# Fitting a helical minibinder to a ferredoxin surface

The surface this binder covers is made of short strands, loops and a small piece of helix, with acidic side chains scattered among nonpolar ones. It belongs to the ferredoxin subunit of a bifunctional 3-phenylpropionate/cinnamic acid dioxygenase from Actinomycetes.

Target sequence: MHKACPLSELAPGEALRLDTTPPIAVFHTEEGELFALDDTCTHQDASLADGWVEDCWVECPLHASRFDLRTGAVDAPPAKLPIRSHAVTVIDGDIMITESKDAPNLPPGLTMASTPTPAPRSTS

The starting minibinder, 82 residues long: SRLLRRYRREFIREVKELIEEYKDYLENYDIEEIFRELESQTSPKELREYVRRLMRLVGVYDFRYRLLKRFKAYRRAMRRAQ

A model of the two together, with the target as the first chain:
């Protein structure tokens, strides 16, 4: 079980990326629901925490693959494999993640031991 | 409120600047019309839907990423001002 953050620190409409292996994205929707998926899109190495969330799905920023936030199922291509969904609970005001026991579906060329998400262009 | 209107105005200015950076991807579009449409979105819901349309219109990863980051920052500011 991972501690993501206090609920008060993740406002509705926002997402965060946990530095797990592979990384986990936590979504707090505009409707007030919490979901957790693996952060790395199953099509290519892109962060879903940086994606567009609407209703109960997230759209990957790279090629607009879409995943159901409740199940991790592919809702729109080009992704073909589902992404892992994780259990989310709030315990004493903290968002807690219970990681799925399933093996992750990583995009081609990535491994479990080191799953880099391309850093956005930063100050460097 | 005045603060909320200021945040909306600042966000719209930032979006216009971003659109100018990517205008080569919009050669078949009337950019002044896009600016007028953007400015006409009076509610937060309308503005959100227009931002979604812009992300699909340009269709370039860097634009989508930068637009989404700015929109999320604007939404945070709006929530904190309330």

Every structure and outcome here comes from computation, and none from a laboratory measurement. Each step makes substitutions in the best design so far and is compared with it. Target residues are labeled as such; all others belong to the binder.

## Along helices 3 and 4

Step 1 makes R48->F + R52->K, and predicted affinity falls. Helix 3 trades one arginine for an aromatic ring and another for lysine. Neither this variant nor the start can be placed reliably on the target, so contacts offer no explanation.

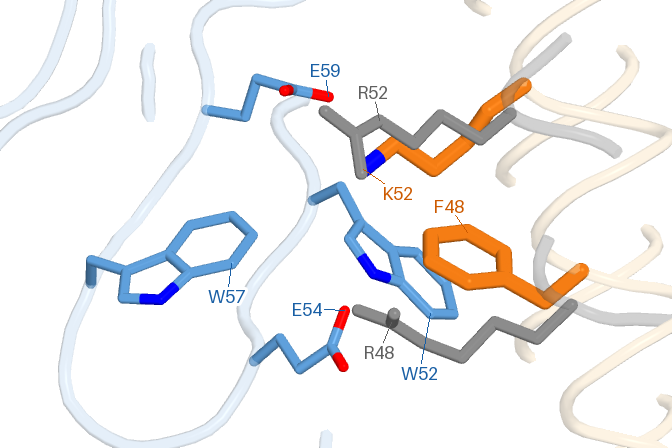
R48->F + R52->K near target W52, E54, W57 and E59, with the old binder laid onto the new pose, old side chains gray, new ones orange and target residues blue. In every panel, a dashed line is a polar contact in that particular model; the text follows the consensus of the predictions, so the two can differ.

Step 2 tries Y65->N + R76->H on helix 4, and predicted affinity drops. The binder gives up a large aromatic surface and a dependable positive charge, and its placement remains uncertain.

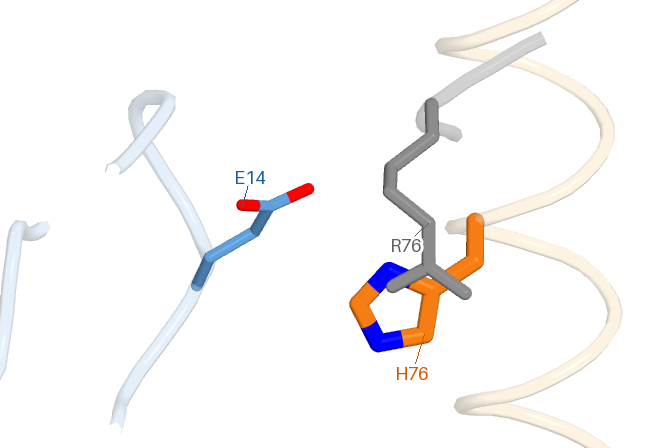
R76->H beside target E14.

Step 3, Y61->F, leaves predicted affinity about the same. Without its hydroxyl, this helix 4 ring is modelled against target P61 and L62, a reasonable nonpolar match. With no clear gain, the start remains the best design so far.

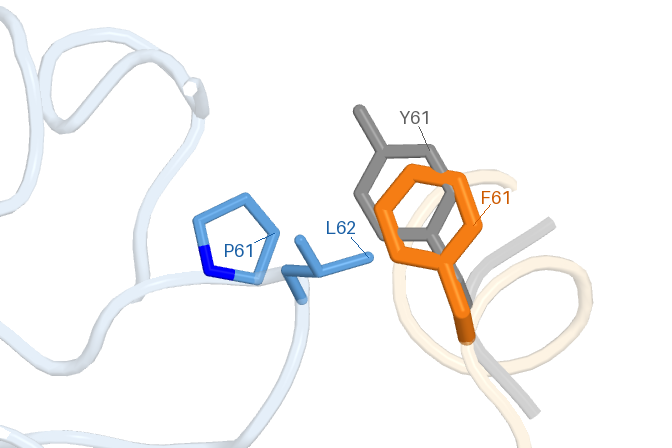
Y61->F with target P61 and L62.

With R48->V + L68->M in step 4, predicted affinity falls. Helix 3 loses a charge and helix 4 gains a more flexible nonpolar side chain, but no trustworthy arrangement emerges to show which matters.

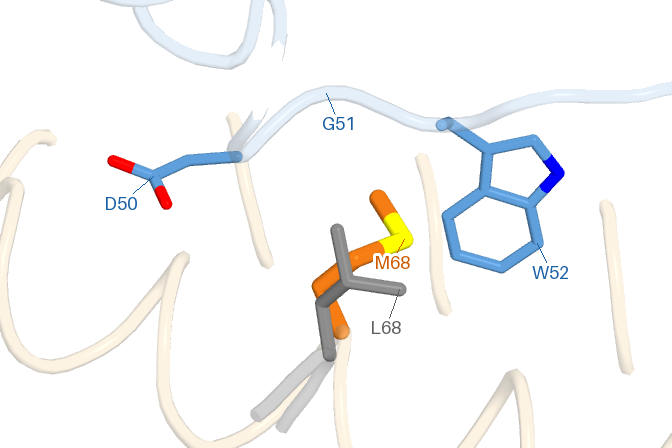
L68->M near target D50, G51 and W52.

Step 5 makes L68->I, and predicted affinity rises. The binder now has a defined position, with I68 resting against target G51 and W52. Isoleucine branches closer to the backbone than leucine, a shape that may suit the space where a glycine adjoins a bulky tryptophan. This becomes the best design so far.

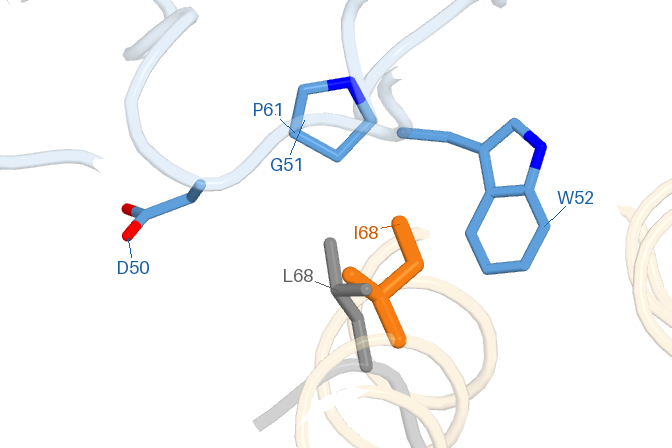
L68->I among target D50, G51, W52 and P61.

## Helix 1 and the acidic rim

After E20->L in step 6, predicted affinity is essentially unchanged. Neither side chain at this helix 1 position keeps in touch with the target, which probably explains the indifference. The substitution is not kept.

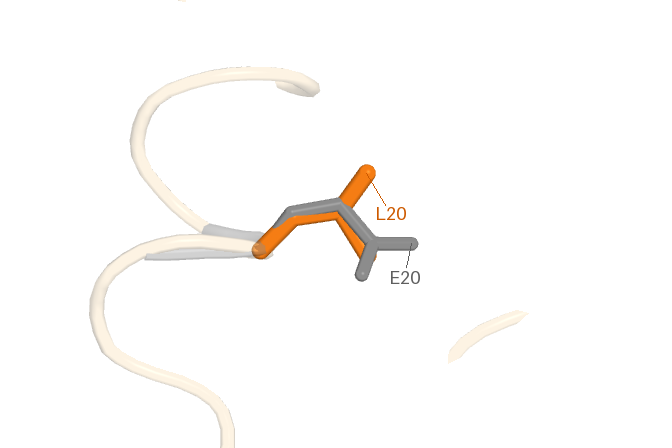
E20->L, with the old binder laid onto the new pose and no target residue near enough to draw.

Step 7 combines R48->W + R52->H + Y61->F + R79->N, and predicted affinity falls sharply. Previously, R48 lay against target W52 and E54, R52 formed a salt bridge with target E54, and R79 paired with target E30 while hydrogen bonding to the backbone of target P12. The variant has no reliable placement. Since Y61->F alone was neutral in the starting design, removing arginines from an acidic surface is the likelier cause.

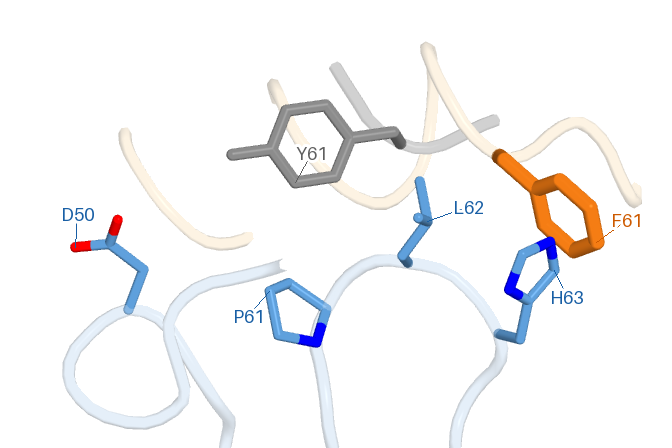
Y61->F near target D50, P61, L62 and H63.

Step 8, R76->E, lowers predicted affinity. R76 on helix 4 had leaned against target E14 and formed a salt bridge with it. Glutamate would set one negative charge against another, plausibly explaining why the binder's position becomes uncertain.

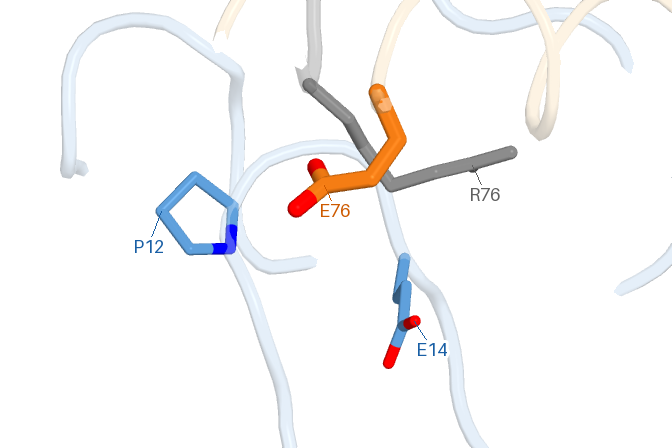
R76->E with target P12 and E14.

Step 9 brings E49->A + R52->Y + K72->F + R75->Q, and predicted affinity drops steeply. Removing E49 could ease repulsion from target E54, but the variant also gives up the salt bridges from R52 to target E54 and from R75 to target E30. K72, which only grazed target G13, A49 and G51, becomes a bulky ring. No dependable complex results, and no single substitution can be blamed.

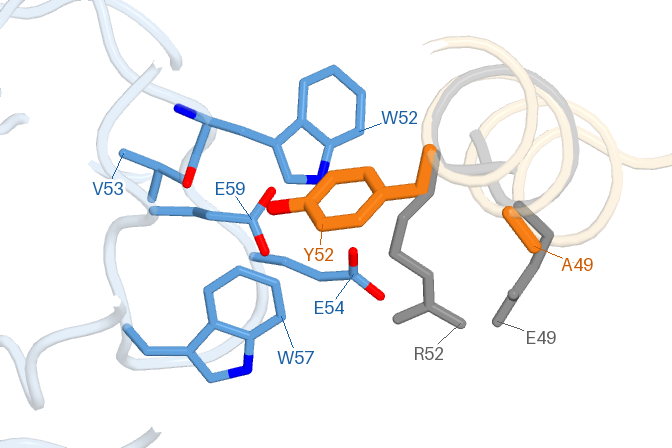
R52->Y + E49->A near target W52, V53, E54 and E59, with the variant laid onto the earlier design's pose.

## The tryptophan and the neighboring loop

In step 10, Y61->A + K72->N, predicted affinity falls. Tyrosine had covered target P61 and L62, whereas alanine reaches only the leucine, and N72 merely brushes target G51. Y65 now meets target P61 and R75 meets target G13, but these gains apparently do not make up for the lost ring, the lost charge or both.

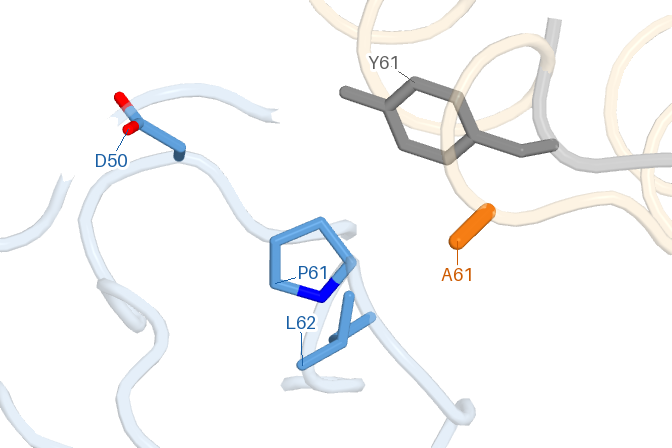
Y61->A near target D50, P61 and L62.

Step 11 tests V51->A + R52->K on helix 3, and predicted affinity declines. Lysine preserves the salt bridge to target E54 and touches target W52, while alanine hardly reaches the tryptophan that valine had pressed against. Poorer packing at position 51 is a plausible cause, though the substitutions are not separated.

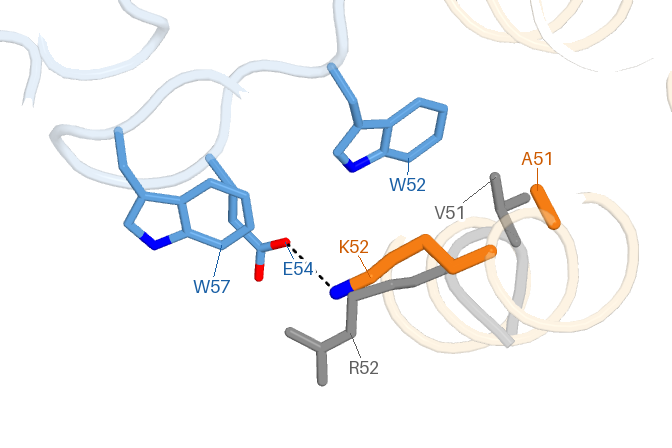
V51->A + R52->K with target W52, E54 and W57.

With V51->L + Y65->F in step 12, predicted affinity rises. Leucine maintains the contact with target W52. On helix 4, F65 stays against target D50 and also reaches target T123, near the chain's end, while R48 gains a salt bridge to target E31. Either substitution could be improving the fit, and both carry forward.

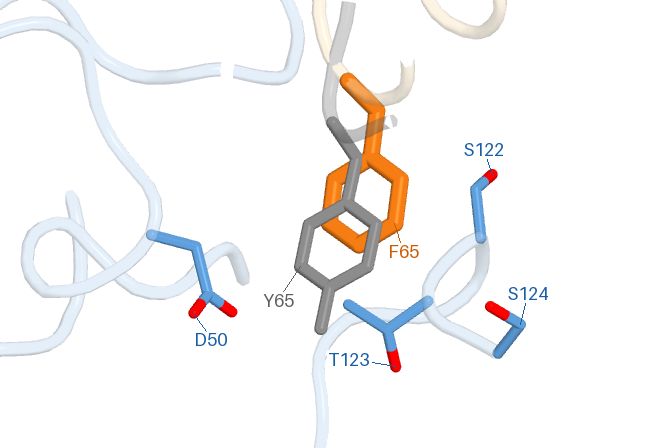
Y65->F beside target D50, S122, T123 and S124.

Step 13 makes E49->D + R56->E + Y61->F + F65->L, and predicted affinity falls. R56 had paired with target E59, despite lying near the positive target R66; E56 finds no lasting partner. D49 still sits near the like charge of target E54. F61 keeps its loop contacts, but L65 loses target T123 while retaining target D50. In addition, R52 stops packing against target E54, and R64 loses its hydrogen bond to the backbone of target P61. Several of these losses may contribute.

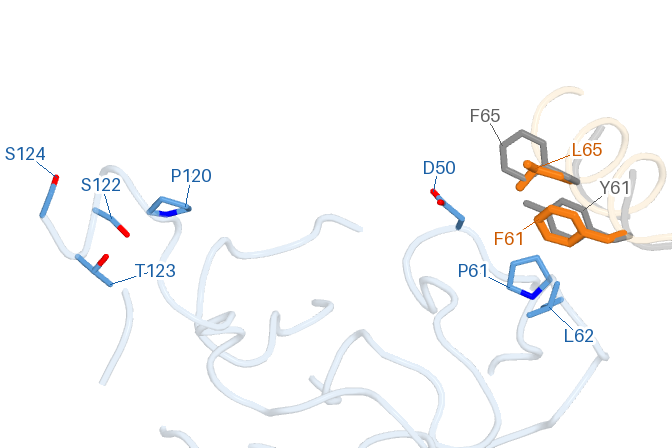
Y61->F + F65->L near target D50, P61, L62 and T123.

Step 14, L4->M + E49->K + L51->V + M55->L, raises predicted affinity. K49 makes no persistent contact, but it removes a negative charge from beside target E54. V51 and L55 both lie against target W52, as their predecessors did, and position 4 on helix 1 stays out of the interface. R52 gains a salt bridge to target E59 while losing its packing against target E54, and R48 exchanges its pairing with target E31 for a hydrogen bond to the backbone of target V53. Reduced repulsion is an appealing explanation, although it is not isolated. The whole set enters the best design so far.

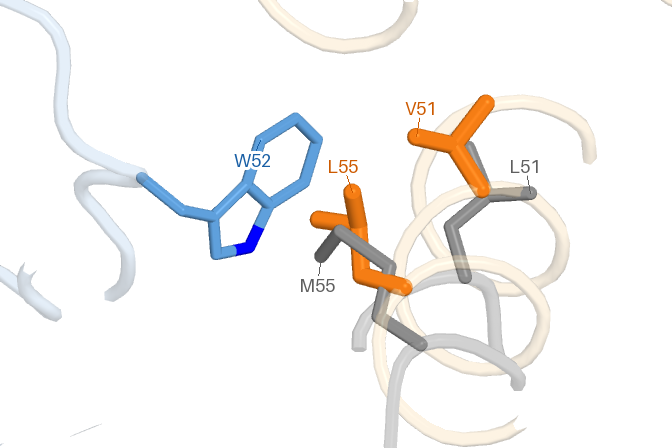
L51->V + M55->L around target W52.

## Arginines facing the strands

Step 15 tries R48->T + R76->H, and predicted affinity plunges. R48 had combined a salt bridge to target E30, packing against target W52 and a hydrogen bond to the backbone of target V53; the shorter threonine keeps only the packing. H76 hydrogen bonds to target E14 in place of a salt bridge. K72 gains a hydrogen bond to the backbone of target G51, while R64 slips off target P61. The arginines' reach and charge are probably what is missed.

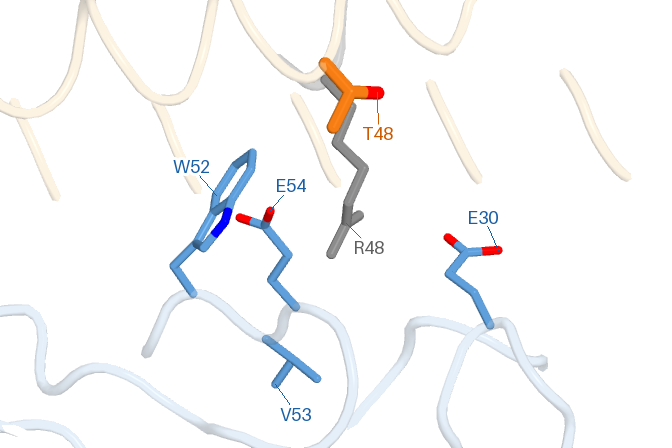
R48->T with target E30, W52, V53 and E54.

Step 16 makes Y22->N + R52->A, and predicted affinity rises. R52 had touched target W52 and W57 and paired with target E54 and E59, but it also sat near target R66. Alanine keeps only the contact with target W52, while R56 gains a salt bridge to target E54 and R48 settles against target E30. Perhaps this relieves repulsion while a neighbor takes over the pairing. Position 22 on helix 1 has no stable target contact before or after, though an indirect effect is possible. Both substitutions are kept.

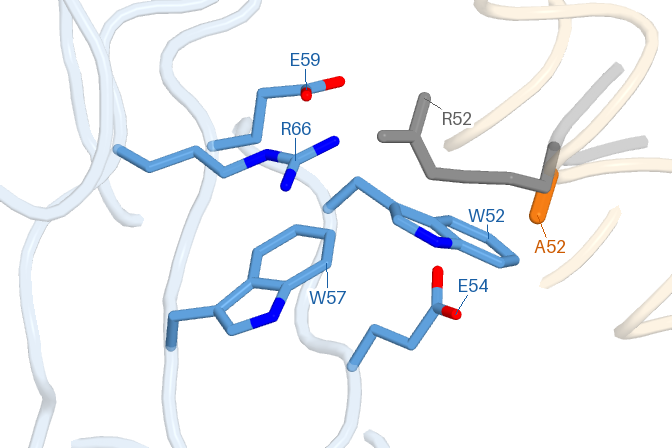
R52->A near target W52, E54, W57, E59 and R66.

## The whole interface

The design from step 16 is the best overall, with a confidently modelled interface and predicted affinity far above the start. It carries L4->M + Y22->N + E49->K + R52->A + M55->L + Y65->F + L68->I.

Final sequence: SRLMRRYRREFIREVKELIEENKDYLENYDIEEIFRELESQTSPKELRKYVARLLRLVGVYDFRFRLIKRFKAYRRAMRRAQ

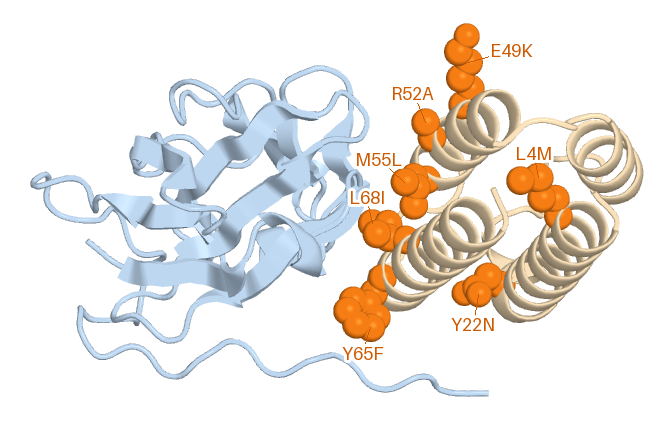
The final complex, with the target pale blue, the binder pale orange and side chains that differ from the start as orange spheres.

The predictions favor a nonpolar cradle for target W52, built from binder V51, A52, L55, I68 and F71. Isoleucine at 68 has the clearest support, because it raises predicted affinity on its own. Valine and leucine both appear acceptable at 51. Aromatic rings seem to suit position 61, over target P61 and L62, and position 65, against target D50.

Around that center, the predictions favor long, positive side chains: R48 and R75 near target E30 and E31, R56 near target E54 and E59, K69 at target D50, and R76 and R79 at target E14. They argue against an acid at 76 and, with less certainty because the substitutions came in groups, against acids at 49 or 56, replacing R48, or shrinking 51 or 61 to alanine. Positive charge is not needed everywhere: at position 52, near target R66, alanine appears sufficient when R56 can serve the nearby glutamates.